Nanobody replacements against a PadR family transcriptional regulator

Target, a PadR family regulator from Eubacteriales: MDNNKSNFRRGSVELMVLYLLSLRDYYGYELTQILKEQTNGVMDIPVGSLYPALYKLIDAGLISDYKMPAGKRLMRVYYHLEASGKKRLELLLKDYRETHEAINNILNYTGDEEIHE

Starting nanobody (VHH): QVQLVESGGGSVQAGGSLRLSCAASGNIDSLNFMGWFRQAPGKEREGVAALLLIVSRPYYADSVKGRFTVSLDNAKNTVYLQMNSLKPEDTALYYCAAAPSGPDLDELDPESYQYWGQGTQVTVSA

Predicted structure:
């Protein structure tokens, strides 16, 4: 059973993955490590949860995958942001910024005046 | 297919300023980076400045930090290079370039860039 951590974390995976792929192509394990390390463990997503999310993004045409050699006999699957994925990322960034401001406005409302702080 | 058109080059005395423009057209939705490169006679093309388009994050060569500023006008699909405190060493043919992402992308490496403009000459006299 997955834990009771918030839908904020789950809903943010698409934004975070698409943004990381806007920087360069990464392979799947690399994405899990970046997400965990750069968020100080908040986005600790097991590979069993991340890969299905990546496949949904591929099926939607937002990203693609390809294989590259990783030594003598190993192949890594890399992910690449497509043009439609870049457009989706733009929309997600705008929505995130607006929602973040709106939530903070409500969290600053004191309930005592006509306008909160 | 992406087309890049540079403008704004010219001649200026040392200490002067110029602003270069690069207008992008065509299938620009696939682009993640745009950048400025330069080539002086007898030298290899080198990176000057680049921009991660989605968040307008700039990257600069050490030789231009603090003097040059790269920026984006999304409405016009145009990237600018503001060049201040110009030195004779800045004399070069300046190119605009654009790229999608890739596994070994280096923002200031010309080999990372797929599309190129024709170049605009910048000449800085002593």
């Amino acid at each position: 059973m997955d834990n009771n951590k918030s839908n904020f974390r789950r809903g943010s995976v698409e934004l975070m993955v698409l943004y990381l792929l806007s920087l360069r192509d990464y392979y799947g394990y690399e994405l899990t490590q970046i997400l965990k390390e750069q968020t100080n463990g908040v986005m600790d997503i097991p590979v069993g949860s991340l890969y299905p999310a990546l496949y949904k993004l591929i099926d939607a045409g937002l990203i693609s995958d390809y294989k590259m050699p990783a030594g003598k006999r190993l192949m890594r699957v890399y992910y690449h942001l497509e043009a439609s994925g870049k457009k989706r990322l733009e929309l997600l960034l705008k929505d995130y910024r607006e929602t973040h401001e709106a939530i903070n406005n409500i969290l600053n409302y004191t309930g005592d005046e006509e306008i909160h702080e | 297919q992406v087309q890049l058109v540079e403008s704004g080059g010219g001649s200026v005395q040392a200490g002067g300023s110029l602003r270069l423009s690069c207008a992008a057209s065509g299938n620009i939705d696939s682009l993640n980076f745009m950048g400025w490169f330069r080539q002086a006679p007898g030298k290899e093309r080198e990176g000057v400045a680049a921009l991660l388009l989605i968040v307008s994050r700039p990257y600069y060569a050490d030789s231009v930090k603090g003097r040059f500023t790269v920026s984006l006008d999304n409405a016009k699909n145009t990237v600018y290079l503001q060049m201040n405190s110009l030195k004779p060493e800045d004399t070069a043919l300046y190119y605009c370039a654009a790229a999608p992402s890739g596994p070994d992308l280096d923002e200031l490496d010309p080999e990372s860039y797929q599309y190129w403009g024709q170049g605009t000459q910048v000449t800085v006299s002593a």

The target site comprised Tyr19, Leu21, Ser22, Leu23, Ala83, Lys86, Lys87, Leu89, Glu90, Leu93 and Arg97 in helices, Tyr66, Met68, Tyr78, His80 and Leu81 in strands, and the loop residues Arg24 and Asp25. Numbering was sequential along each chain, not by an antibody scheme.

All structures and outcomes here were computed, and none was measured. Each round altered the baseline, the best binder up to that point. The first baseline was the starting nanobody, which had no reliable placement on the target.

Round 1. Binder Pro103 to Val changed a CDR3 residue whose contacts could not be assigned. The calculation disfavored it. The variant also lacked a dependable pose, so no contact explained the decline.

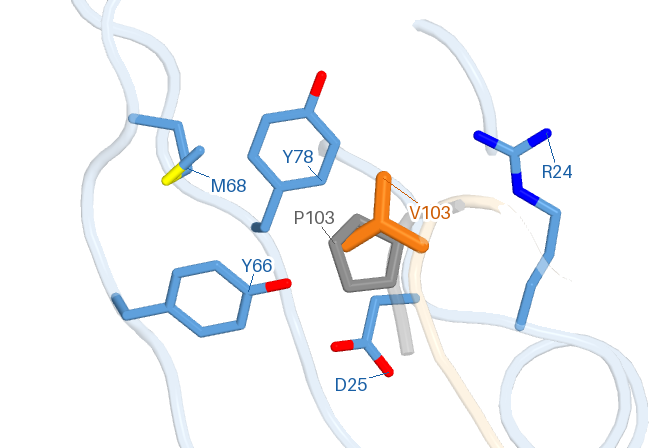
Pro103 to Val, with the old side chain gray, the new one orange, and target residues including Tyr66, Met68 and Tyr78 blue. These views use one predicted model apiece and draw its polar contacts as dashes; some don't hold up in repeat predictions, and the text doesn't count them.

Round 2. Binder Asn32 to Leu in CDR1 was paired with Gly102 to Arg in CDR3, neither original residue having known partners. The predicted effect was negative. Placement remained uncertain, and the loss could not be traced to either replacement.

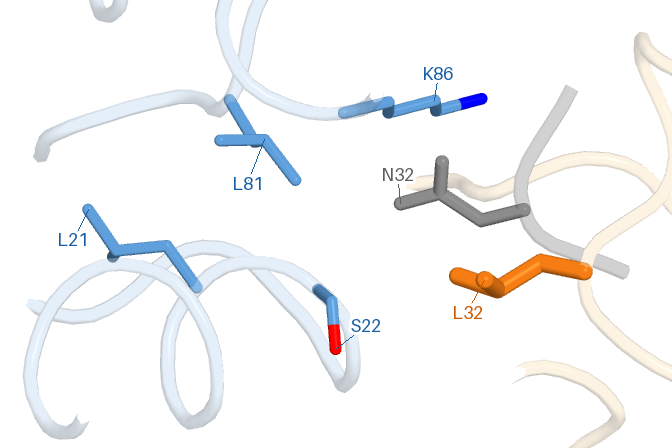
Asn32 to Leu, with target Leu21, Ser22, Leu81 and Lys86.

Round 3. Binder Arg57 to Lys in CDR2 came with Ser101 to Ala in CDR3, again without assignable starting contacts. The pair underperformed in silico. No trustworthy complex emerged to suggest why.

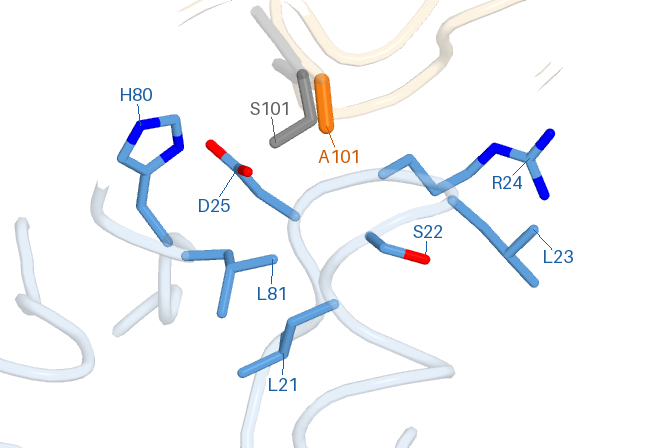
Ser101 to Ala, with target residues including Leu21, Arg24, Asp25 and His80.

Round 4. Binder Pro103 to Ser put a small polar side chain in place of the ring, whose partners were undefined. It was disfavored by the calculation. The pose stayed unresolved, suggesting that freeing the backbone from proline was not enough.

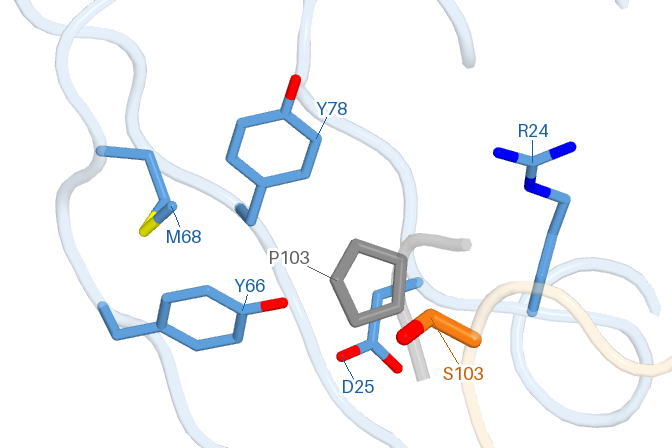
Pro103 to Ser, with target Arg24, Asp25, Tyr66, Met68 and Tyr78.

Round 5. Binder Pro103 to Arg exchanged the same ring for a long, positively charged side chain. The variant outperformed the start in silico and became the baseline. A credible pose appeared, with Arg103 lying against target Met68 and Tyr78. Arginine probably had the reach for this strand surface, where its methylenes and flat guanidinium group could suit methionine and an aromatic ring.

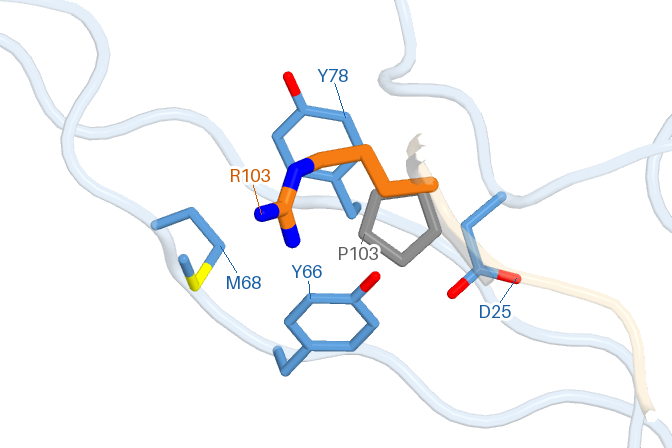
Pro103 to Arg, with target Asp25, Tyr66, Met68 and Tyr78.

Round 6. Binder Val55 to Tyr in CDR2 was combined with Ser101 to Pro. Val55 had rested on target Tyr19, while Ser101 had touched target Arg24 and hydrogen-bonded to Asp25 and the Leu21 backbone. The predicted effect was strongly negative. The binder could no longer be placed reliably. Tyrosine may have crowded the site, or proline may have distorted CDR3, but the effects were not separated.

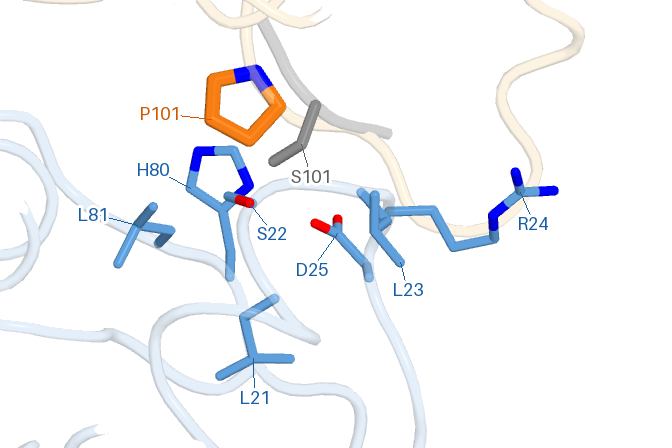
Ser101 to Pro, laid onto the earlier design's pose, with target residues including Leu21, Arg24 and Asp25.

Round 7. Binder Ile54 to Leu altered a CDR2 residue nestled among target Tyr19, Leu89, Glu90 and Leu93. The calculation disfavored it heavily, and the defined pose was lost. Since these isomers are similarly hydrophobic, the patch between the helices probably selected for shape, with isoleucine's branch near the backbone fitting better.

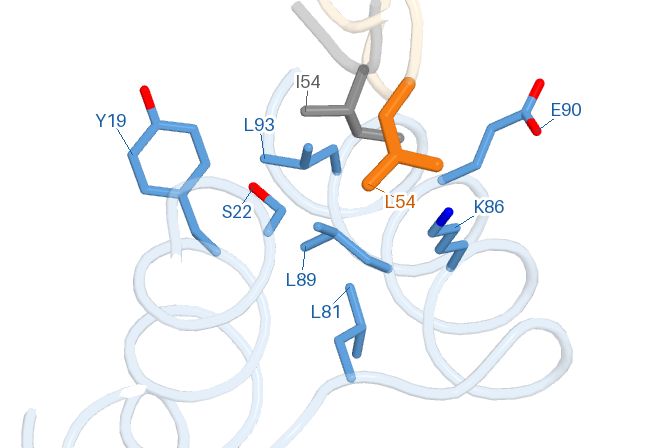
Ile54 to Leu, with target residues including Tyr19, Leu89, Glu90 and Leu93.

Round 8. Binder Asn32 to Asp changed a residue that had sat against target Ser22 and hydrogen-bonded to its backbone. This variant underperformed in silico by a wide margin. It had no convincing placement. Aspartate keeps roughly the same shape but trades the amide's hydrogen-bond donor for a negative charge, and either difference could have been costly.

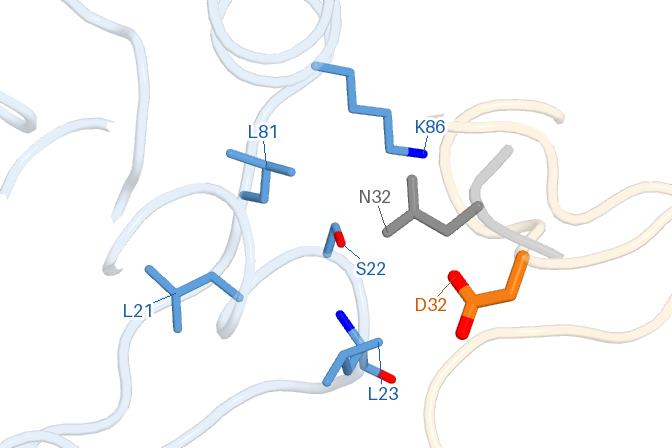
Asn32 to Asp, with target residues including Ser22 and Lys86.

Round 9. Binder Pro100 to Ser replaced a CDR3 residue with no persistent target contact. The calculation favored it, and Ser100 joined Arg103 in the baseline. The serine only grazed target His80, which hardly explained the gain. A less constrained loop was one possible cause.

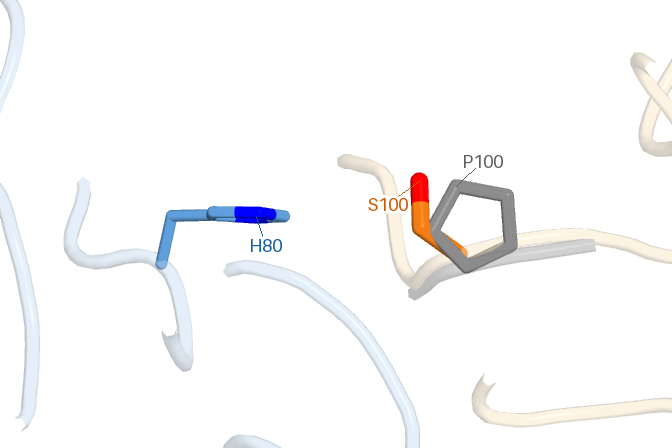
Pro100 to Ser, with target His80.

Round 10. Binder Phe33 to Trp in CDR1 accompanied Ser101 to Gly. Phe33 had leaned on target Leu23, and Ser101 had contacted target Arg24 while hydrogen-bonding to Asp25, His80 and the Leu21 backbone. The predicted effect was positive, and both were carried forward. Trp33 kept the packing on target Leu23 and added a hydrogen bond to its backbone, Gly101 made no lasting contact, and binder Asn32 gained packing against target Ser22. The indole NH, absent from phenylalanine, may have helped, as may glycine's flexibility, but neither replacement was tested alone.

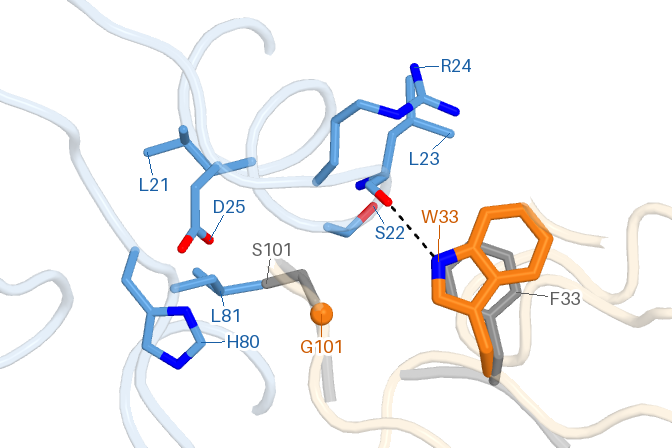
Ser101 to Gly and Phe33 to Trp, with target residues including Leu23, Arg24, Asp25 and His80.

Round 11. Binder Arg103 to Asn shortened the side chain lying across target Met68 and Tyr78. In silico, it underperformed the baseline. Asn103 still met Tyr78 but lost Met68. Together with the valine and serine results, this suggested that reach mattered here, although charge may also have contributed.

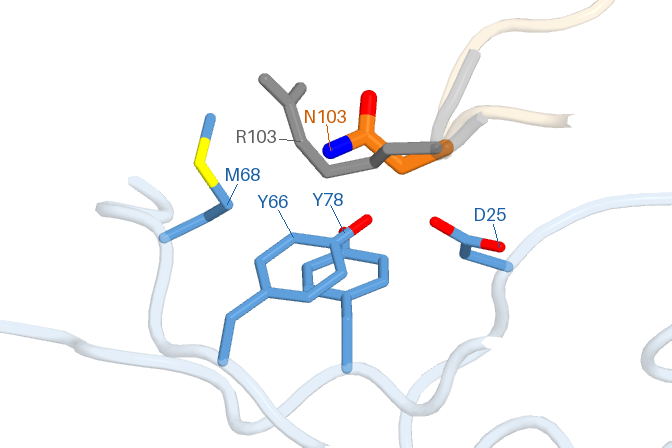
Arg103 to Asn, with target Asp25, Tyr66, Met68 and Tyr78.

Round 12. Binder Arg57 to Tyr replaced a hydrogen-bond partner of target Tyr19. The replacement was disfavored by the calculation. Tyr57 found no consistent partner, probably because a rigid ring could not position its polar group as the flexible arginine had.

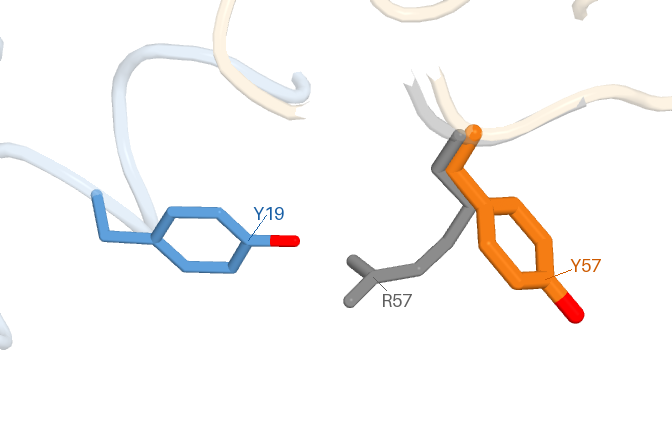
Arg57 to Tyr, with target Tyr19.

Round 13. Binder Tyr59 to Val in CDR2 was made with Leu105 to Ile in CDR3. Tyr59 had brushed target Leu23, and the Leu105 backbone had hydrogen-bonded to target Arg24. Their joint predicted effect was negative. Val59 made no steady contact, while Ile105 kept the bond and added packing on Arg24. Binder Asn32 gained a hydrogen bond to the target Ser22 backbone and binder Arg103 reached target Tyr66, but binder Trp33 lost its packing on target Leu23. Poorer coverage of Leu23 may have outweighed the additions, though neither replacement could be singled out.

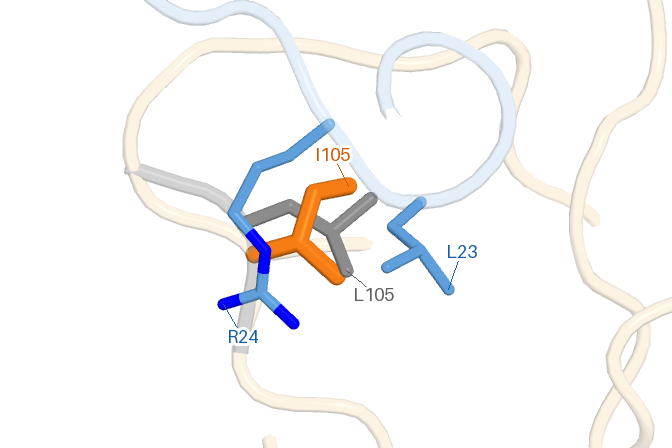
Leu105 to Ile, with target Leu23 and Arg24.

Round 14. Binder Ser30 to Ile in CDR1 was coupled with Asp104 to Gly in CDR3. Ser30 had lightly touched target Ala83, and Asp104 had no regular partner on the target. The pair outperformed the baseline in silico and was retained. Ile30 still only skimmed Ala83, and Gly104 made no stable contact. The contacts thus left the gain unexplained, and it could have come from either replacement or both.

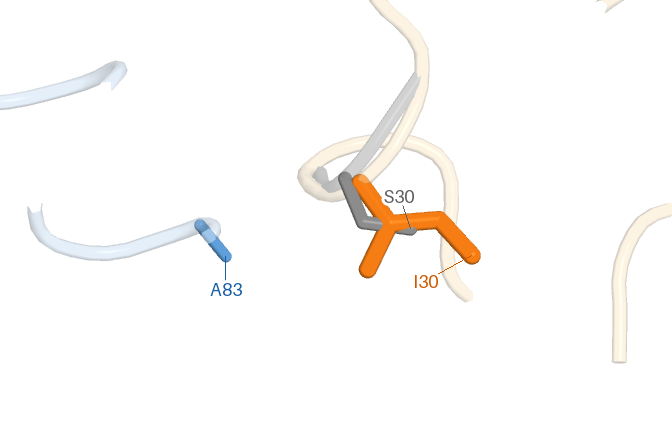
Ser30 to Ile, with target Ala83.

Round 15. Binder Leu31 to Ile in CDR1 went with Leu52 to Phe in CDR2. The Leu31 backbone had hydrogen-bonded to target Lys86, and Leu52 had lain against target Tyr19 and Leu23. The calculation disfavored the combination. Those contacts persisted, and Phe52 also reached target Ser22. Binder Asn32 and the backbone of binder Asp29 gained hydrogen bonds to target Lys86, and Asn32 traded its packing on Ser22 for a bond to that residue's backbone. Packing was lost between binder Asp29 and target Lys87, and between binder Ile54 and target Leu89. The larger ring might have displaced its neighbors, but Ile31 could also have been responsible.

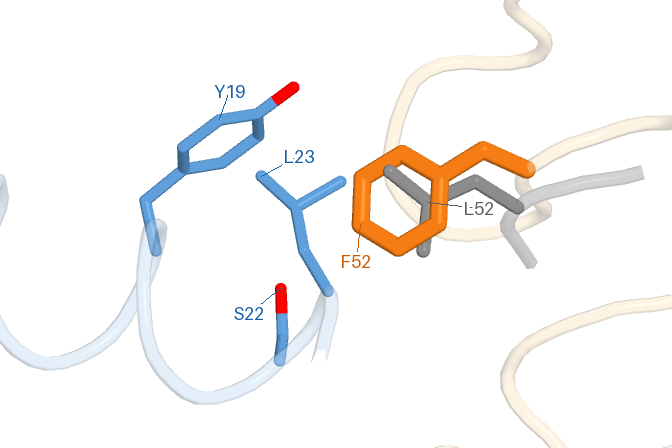
Leu52 to Phe, with target Tyr19, Ser22 and Leu23.

Round 16. Binder Leu52 to Ile moved the branch in the side chain spanning target Tyr19 and Leu23. The predicted effect was negative. Ile52 retained only Leu23, suggesting that leucine's more distant fork was better shaped to reach Tyr19.

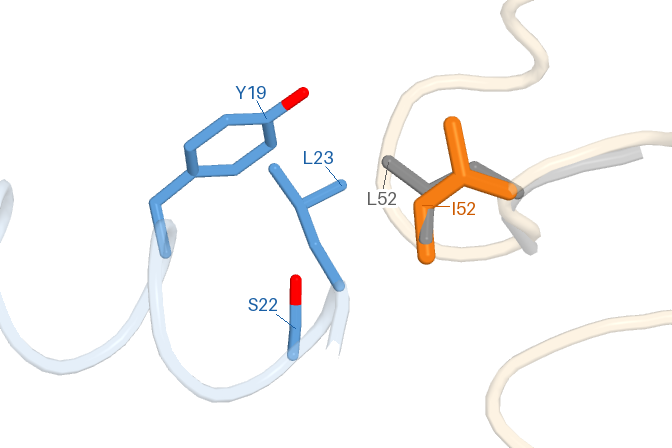
Leu52 to Ile, with target Tyr19, Ser22 and Leu23.

Round 17. Binder Asp29 to Ala removed a CDR1 carboxylate from a residue that had packed against target Lys87 and formed a salt bridge with it. The calculation was essentially indifferent, and the baseline stayed. Ala29 made only glancing contact with target Ala83 and Lys86. The salt bridge apparently contributed little, perhaps because water competed for both charges.

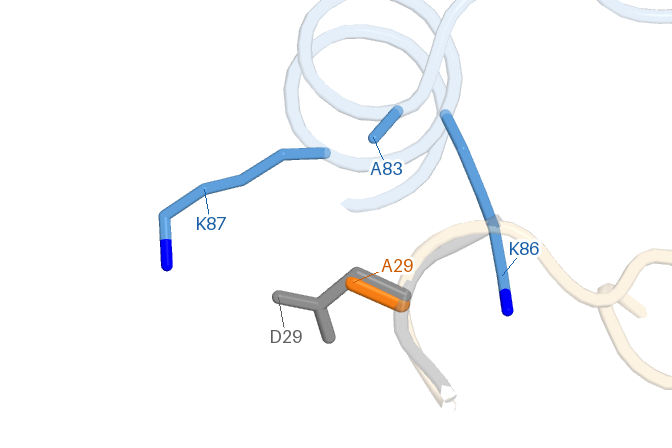
Asp29 to Ala, with target Ala83, Lys86 and Lys87.

The best design overall came from round 14: QVQLVESGGGSVQAGGSLRLSCAASGNIDILNWMGWFRQAPGKEREGVAALLLIVSRPYYADSVKGRFTVSLDNAKNTVYLQMNSLKPEDTALYYCAAASGGRGLDELDPESYQYWGQGTQVTVSA

It carried Ser30 to Ile, Phe33 to Trp, Pro100 to Ser, Ser101 to Gly, Pro103 to Arg and Asp104 to Gly. It far outperformed the start in silico, and its interface was predicted with confidence.

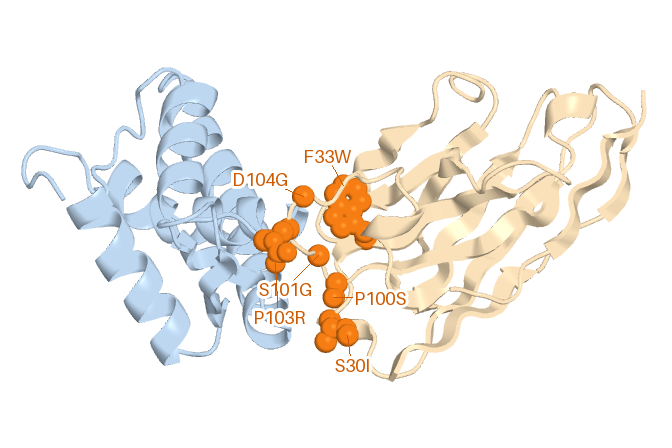
The whole final complex, with the target pale blue, the binder pale orange, and side chains that differ from the start as orange spheres.

Against this target, the predictions favored closely fitted hydrophobic side chains on the helices. Binder Leu52, Ile54 and Val55 gathered around target Tyr19, with binder Arg57 supplying a hydrogen bond, and Ile54 extended to target Leu89, Glu90 and Leu93. In CDR1, they favored a neutral amide at position 32 beside target Ser22 and, introduced together with Gly101, a tryptophan at 33 that both covered target Leu23 and bonded to its backbone. The binder's Leu31 backbone engaged target Lys86.

In CDR3, the predictions favored a long arginine at 103 across target Tyr66, Met68 and Tyr78, with small residues around it. The binder's Gly102 backbone bonded to that of target Asp25, while its Leu105 backbone and a salt bridge from its Glu107 held target Arg24.

The replacements to avoid, by these predictions, were above all leucine at binder position 54, aspartate at 32, and Tyr55 combined with Pro101. Shorter side chains at 103, isoleucine at 52 and tyrosine at 57 also fared worse, whereas the charge at 29 appeared dispensable. Neither chemical similarity nor added contacts guaranteed a favorable prediction.